# Designing a minibinder for cotton auxin-induced protein 15A

The target is auxin-induced protein 15A from Gossypium, or possibly one domain of it.

Target sequence: MSYDDEEGLPLDVPKGHFVVYVGENRSRYIVPISFLSRPEFQSLLHQAEEEFGFDHERGLTIPCEEVVFQSLTSMLR

Its site combines helical residues, including I33, L36, S37, Q42, L45 and H46, with F18 on a strand and loop residues such as G16, F54, H56 and L60. The 92-residue minibinder faces it mainly with its second and third helices.

Starting binder: MKEEIKKLKEALDETEKILKSQGYSEEDPEIKQIRKIRKSIEEAVEEGNISKLKNVSFIGMFAIPILMAEGNEELKEPYRIFAEAAKKILNQ

Predicted complex (target, then binder):
Amino acid sequence: MSYDDEEGLPLDVPKGHFVVYVGENRSRYIVPISFLSRPEFQSLLHQAEEEFGFDHERGLTIPCEEVVFQSLTSMLR
Amino acid sequence: MKEEIKKLKEALDETEKILKSQGYSEEDPEIKQIRKIRKSIEEAVEEGNISKLKNVSFIGMFAIPILMAEGNEELKEPYRIFAEAAKKILNQ
Repeated sequence: MSYDDEEGLPLDVPKGHFVVYVGENRSRYIVPISFLSRPEFQSLLHQAEEEFGFDHERGLTIPCEEVVFQSLTSMLR
Repeated sequence: MKEEIKKLKEALDETEKILKSQGYSEEDPEIKQIRKIRKSIEEAVEEGNISKLKNVSFIGMFAIPILMAEGNEELKEPYRIFAEAAKKILNQ
């Protein structure tokens, strides 16, 4: 599996990682759990809470632009 | 506030216990993250730092549900307990 599958299974999420959805298109990203402790990523979580509250049933959506997300997360790796 | 803090810690302890019963170990990032949140709560209380307590409570509101996203229904009850207490702390 090289990308998301229409089967609805989380086939490509490695252990110790989780899925986030970013921007208006809800583009799917897989990030390490260790990002939860990084202040830069926590800032994105605050944006998510302001927009969507703590409702995670449809997955974690981060409302920033994809290029912002990509730039910020590239610095965390 | 003392009751809410007790509930946060109990919920995190139960989350860790459930994960370990499912085969997770202390080397796994999932366990490490739960323990880090637990330790940060203890540190915030020891320091008397309400801002730190609010921040770690906030992070916990995301940390447990991302583990549930893999279909881990056993985490539902400890998350419910954690979230109730965390929301009270965040509203202080």

All structures and binding outcomes here are computed, and none is measured. Each mutant carries replacements in the binder and is compared with the running best, initially the starting design.

## M61V and A63M

On helix 3, M61 rests against target F54, while A63 grazes target L36. Are M61V and A63M harmful or helpful?

Very harmful, the prediction says. V61 still meets F54 and M63 packs against L36, but binder F62 loses its contact with F54. Valine, branched close to the backbone, may suit this helix poorly.

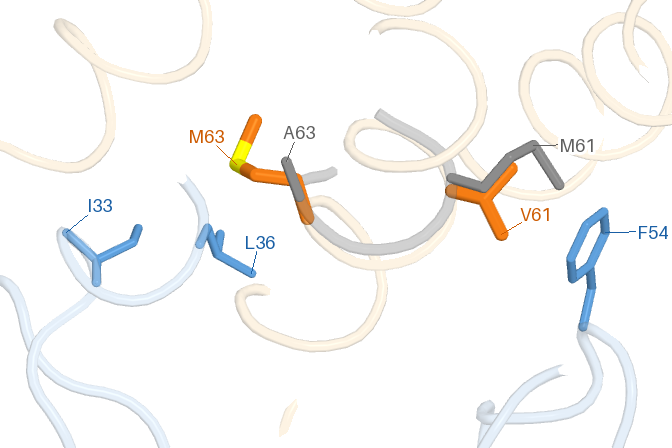
M61V and A63M beside target I33, L36 and F54, with old side chains gray, new ones orange and target residues blue. These views use one predicted model apiece and draw its polar contacts as dashes; the text goes by what most predictions agree on, which may be fewer bonds.

## E30I and I59Y

E30, on helix 2, hydrogen-bonds to the target's G16 backbone and touches target I33, while I59, on helix 3, leans on target Q42. Do E30I and I59Y make a stronger binder, a weaker one, or no change?

A much weaker one, as modelled, with no reliable bound arrangement. Isoleucine cannot make glutamate's hydrogen bond, and tyrosine may be too bulky. Either could be responsible.

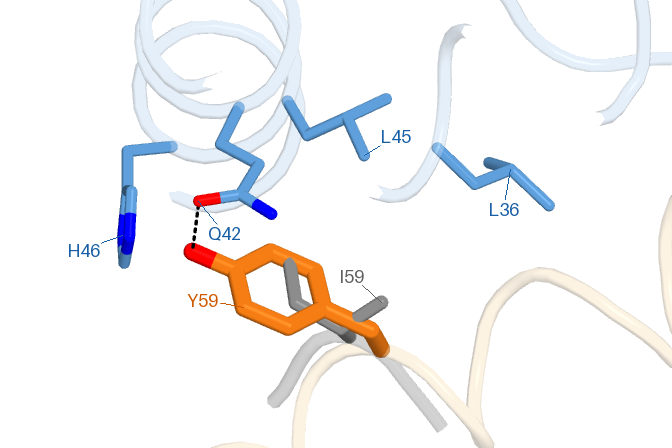
I59Y near target L36, Q42, L45 and H46.

## F62E and K87V

F62, on helix 3, nestles among target L45, F54, H56 and L60, while K87, on helix 4, skims F54. What verdict describes the effect of F62E with K87V?

Decline, predicted to be steep. E62 keeps L45 and F54 and hydrogen-bonds to H56, but loses L60. Binder P65 leaves H56, and V87 has no lasting contact. Putting a charge in this greasy patch is probably costly.

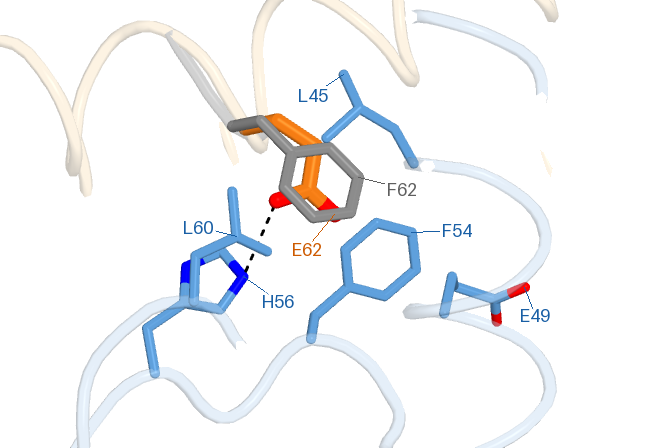
F62E among target L45, F54, H56 and L60.

## I59A and A63D

I59 contacts target Q42, and A63 lies at the edge of target L36. Would the I59A, A63D mutant outcompete the running best?

No, it is expected to lose badly, and its placement on the target is uncertain. Alanine removes packing surface while aspartate brings charge near a leucine, so both are plausible causes.

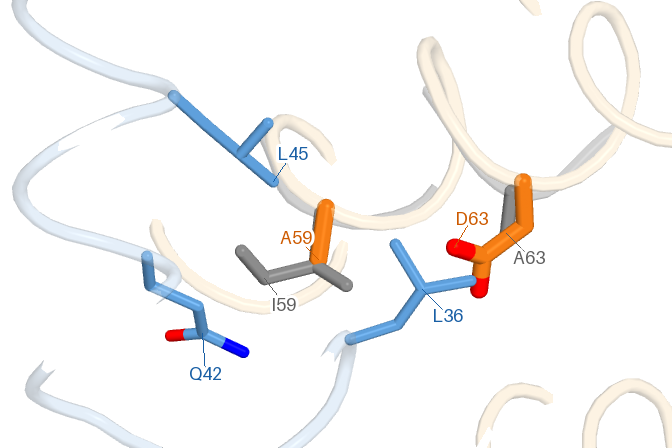
I59A and A63D near target L36, Q42 and L45.

## K36Y and M61I

Binder K36, on helix 2, packs against and hydrogen-bonds to target S37, and M61 touches target F54. Do K36Y and M61I help or harm the complex?

They harm the modelled complex greatly. Both positions keep their packing partners, though the S37 hydrogen bond goes. Isoleucine branches like valine, which casts suspicion on position 61 without isolating it.

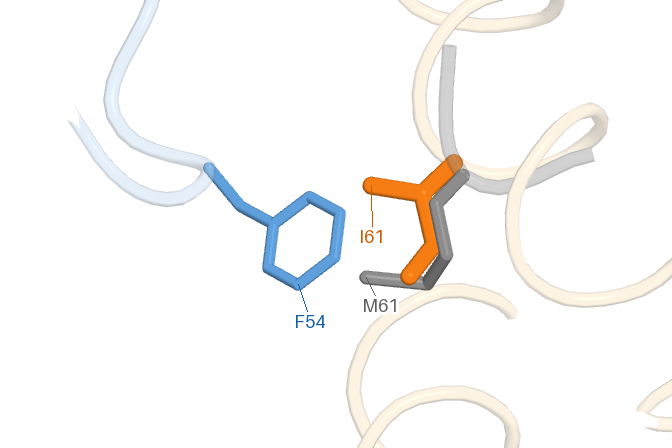
M61I beside target F54.

## Q33G and F58N

Binder Q33, on helix 2, lies against target I33 and L36, while F58, on helix 3, spans target L45, H46, E49 and F54. Is the Q33G, F58N mutant stronger, weaker or unchanged?

Far weaker, by prediction. G33 loses its hold, and N58 keeps only H46 and F54. Binder N55 gains a hydrogen bond to H46 and F62 reaches target A48, but these apparently cannot offset the lost packing. Glycine may also loosen the helix.

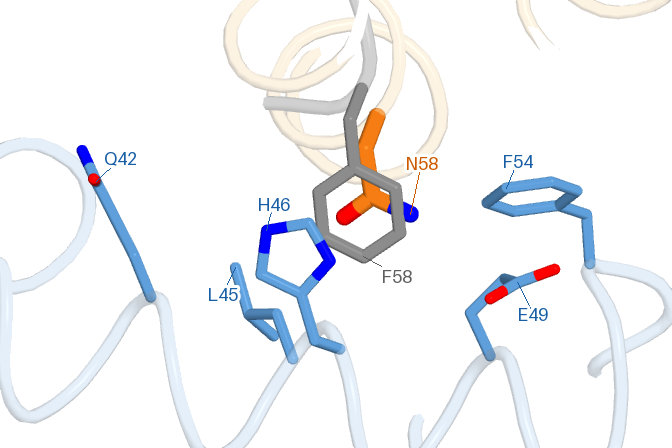
F58N near target L45, H46, E49 and F54.

## E30K and L67F

E30 engages the target's G16 backbone and I33, which L67, on helix 3, only brushes. What follows from E30K with L67F?

Decline, and a large computed one. F67 packs against target I33, but K30 hardly reaches it and lacks the G16 hydrogen bond. Binder D28 also stops packing against target K15, perhaps because the new positive charge unsettles this corner.

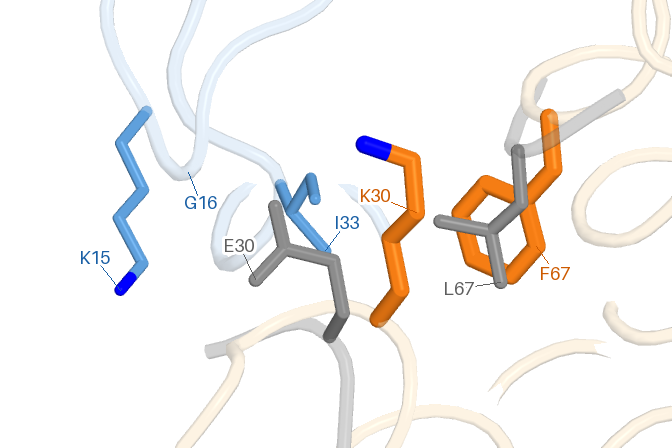
E30K and L67F near target K15, G16 and I33.

## M61L and A63S

M61 meets target F54, and A63 just reaches target L36. Could M61L with A63S beat the running best?

No, it is predicted to lose, though less heavily than the earlier mutants. L61 keeps F54 and makes a backbone hydrogen bond to target H56, S63 still grazes L36, and binder P29 gains target I33. The contacts do not explain the loss.

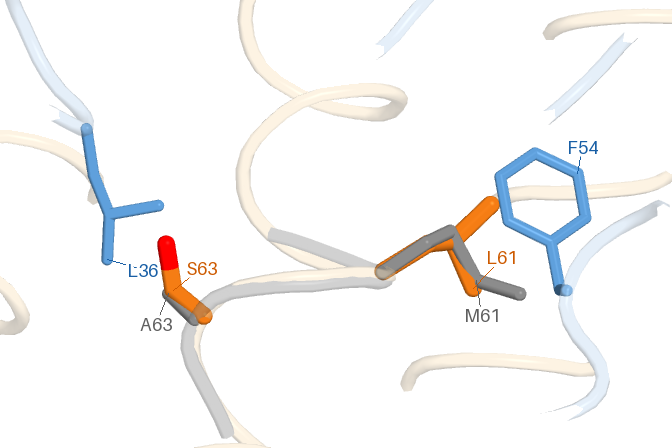
M61L and A63S beside target L36 and F54.

## E30L and I66M

E30 bonds to the target's G16 backbone and touches its I33, while I66, on helix 3, sits against target F18 and L36. Are E30L and I66M helpful or harmful?

Severely harmful in the prediction, which gives no trustworthy docked structure. All three mutants lacking E30 fare badly, suggesting that its hydrogen bond matters, although each carries a second replacement.

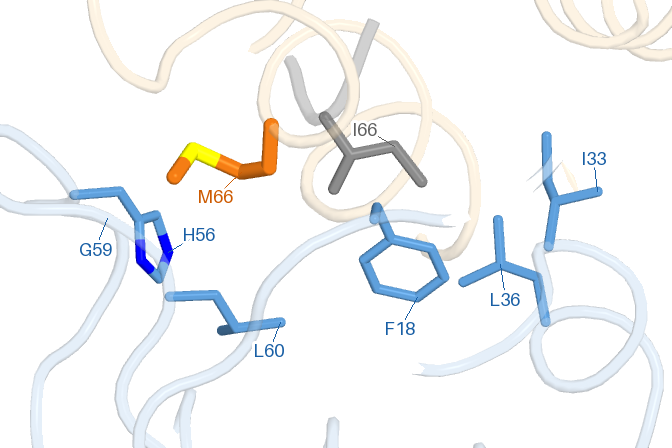
I66M near target F18, I33, L36 and L60.

## D28N and F62H

D28, in a binder loop, forms a salt bridge with target K15, and F62 contacts target L45, F54, H56 and L60. Where does D28N with F62H belong: stronger, weaker or no change?

Weaker, as computed. N28 gives up the salt bridge and scarcely meets K15. H62 keeps L45 and F54 and hydrogen-bonds to H56 but, like glutamate, loses L60. A polar bond seems a poor substitute for phenylalanine's packing.

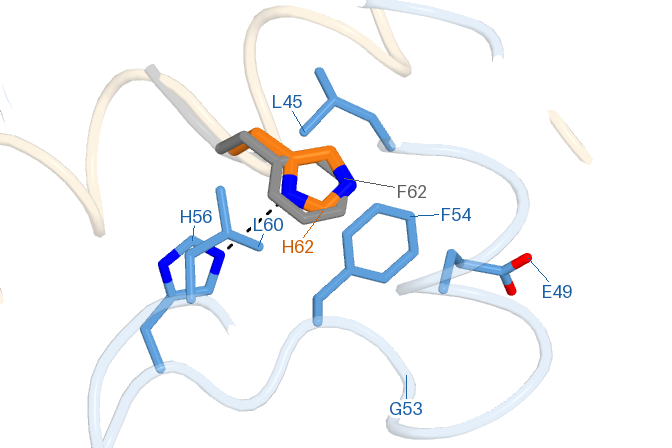
F62H among target L45, F54, H56 and L60.

## I59V and M61I

I59 leans on target Q42, and M61 on target F54. Which word sums up I59V with M61I?

Decline, a sharp one in the model. Both contacts persist and binder K87 now packs against F54, so the contacts offer no explanation. Branching near the backbone at position 61 is again a suspect.

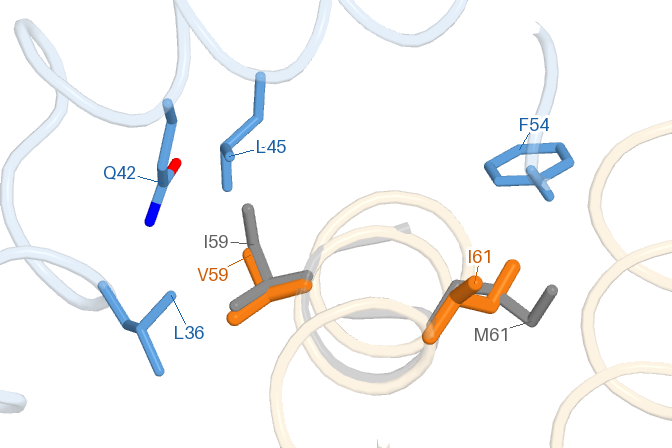
I59V and M61I near target L36, Q42, L45 and F54.

## F58M and E70N

F58 covers target L45, H46, E49 and F54, while E70, on helix 3, skims target P10. Would the F58M, E70N mutant outcompete the running best?

Yes, it is predicted to, and it becomes the running best. M58 keeps the same partners, and N70 has no stable contact. Binder N55 gains hydrogen bonds to target Q42 and H46, and P29 gains target I33, while D28 stops packing against target K15. Flexible methionine may let the helix settle closer, though E70N could contribute.

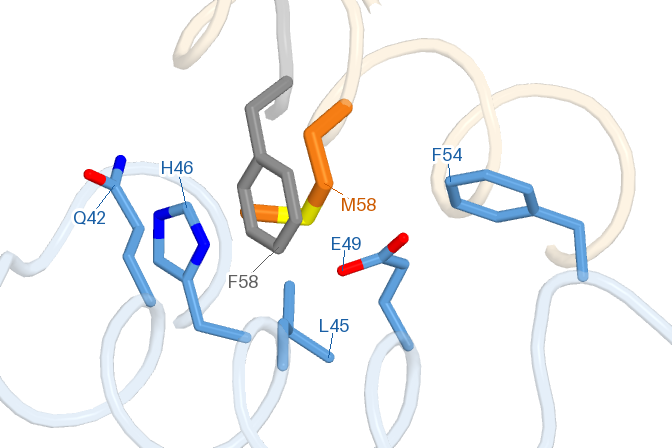
F58M near target Q42, L45, H46, E49 and F54.

## Q33I and K36Y

Binder Q33 contacts target I33 and L36, and binder K36 now only brushes target S37. Are Q33I and K36Y harmful or helpful?

Helpful, by prediction, and both are carried forward. Binder I33 keeps those partners and adds S37, while Y36 packs against S37 and hydrogen-bonds to target Q42. Isoleucine likely suits these nonpolar neighbors, and tyrosine offers both a ring and a hydroxyl. K36Y's earlier setback may therefore stem from M61I, though the background also differs.

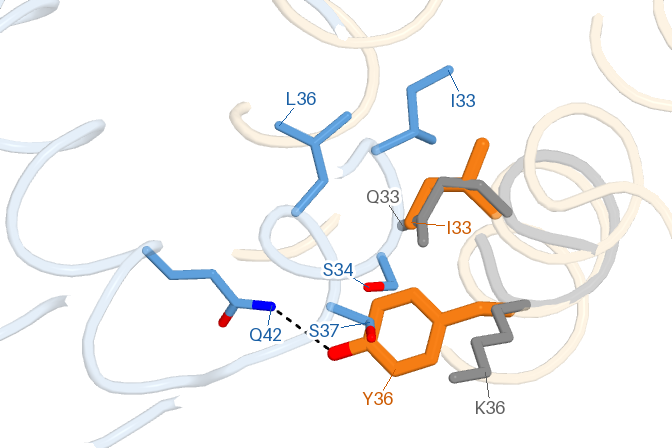
Q33I and K36Y beside target I33, L36, S37 and Q42.

## I31V and S40Q

Neither I31 nor S40, both on helix 2, stays in touch with the target. Is the I31V, S40Q mutant stronger, weaker or unchanged?

Essentially unchanged in predicted binding, so it is not kept. The new side chains also stay clear of the target, which probably explains the tie.

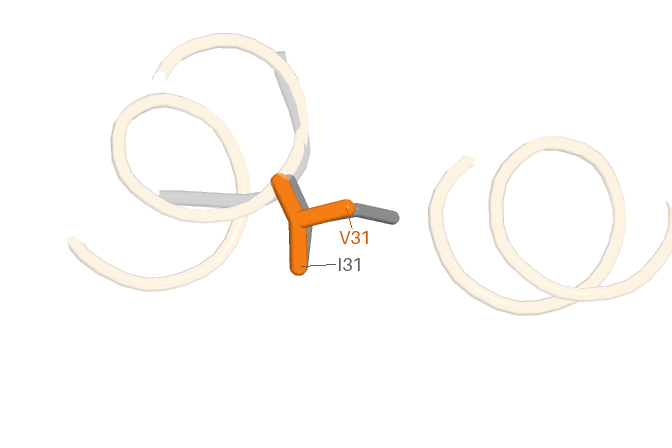
I31V, with no target residue close enough to draw.

## E3Y and I37V

E3, on helix 1, and I37, on helix 2, have no lasting target contacts. What effect do E3Y and I37V have?

None, near enough, in the model, and the running best stands. Neither new residue engages the target, so the added ring presumably has nothing to contribute.

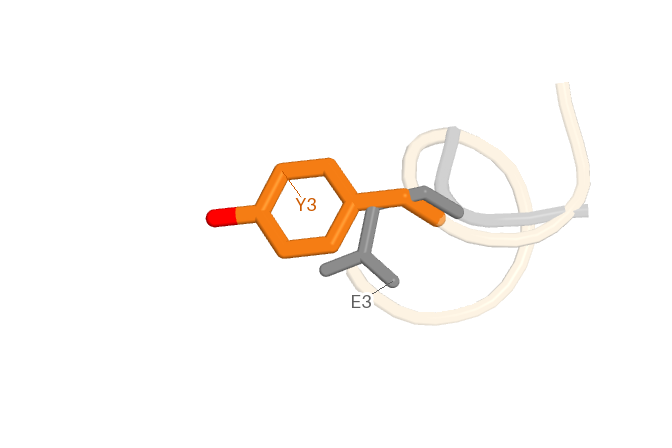
E3Y, with no target residue near enough to show.

## K39R and K88I

K39, on helix 2, and K88, on helix 4, lie outside the interface. Would K39R with K88I outcompete the running best?

Probably not, since the predictions are evenly matched, and neither replacement is kept. Both positions remain out of steady contact, where keeping or removing a charge seems to matter little.

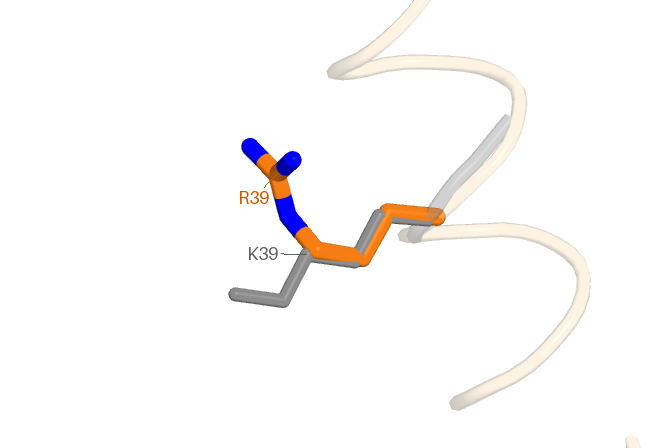
K39R, with no target residue within drawing range.

## L67W and A69W

On helix 3, L67 grazes target I33 and A69 grazes target L9. Do L67W and A69W help or harm?

They harm predicted binding and are set aside. W67 still only brushes I33. W69 reaches target R58 and G59, but binder I66 loses target L36. The bulky rings may push the helix out of place.

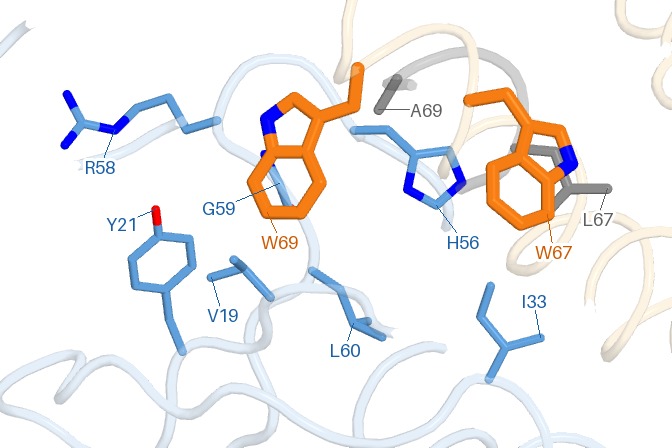
L67W and A69W near target I33, R58 and G59.

## What this target wants

The best design combines F58M, E70N, Q33I and K36Y. It is predicted to bind far better than the start, with a confidently modelled interface.

Final binder: MKEEIKKLKEALDETEKILKSQGYSEEDPEIKIIRYIRKSIEEAVEEGNISKLKNVSMIGMFAIPILMANGNEELKEPYRIFAEAAKKILNQ

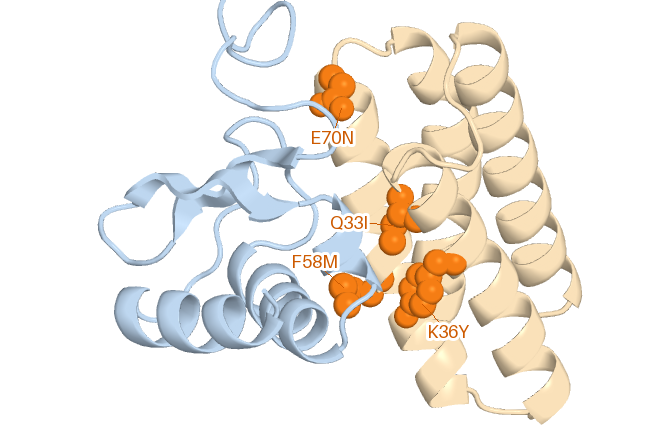
The final complex, with the target pale blue, the binder pale orange and side chains that differ from the start as orange spheres.

Because every mutant pairs two replacements, individual preferences remain inferences. On helix 3, the predictions favor a nonpolar face: flexible M58 across target L45, H46, E49 and F54, aromatic F62 reaching target L60, I59 against target Q42, unbranched M61 against target F54, and I66 against target F18 and L36. On helix 2, they favor isoleucine at 33 and tyrosine at 36 around target L36 and S37.

Hydrogen-bonding side chains complete the modelled interface, with binder E30 bonding to the target's G16 backbone, Y36 to its Q42, and N55 to its Q42 and H46.

The predictions disfavor replacing E30 or I59, polar residues at 58 or 62, valine or isoleucine at 61, and paired tryptophans at 67 and 69. The replacements tried away from the interface make little computed difference.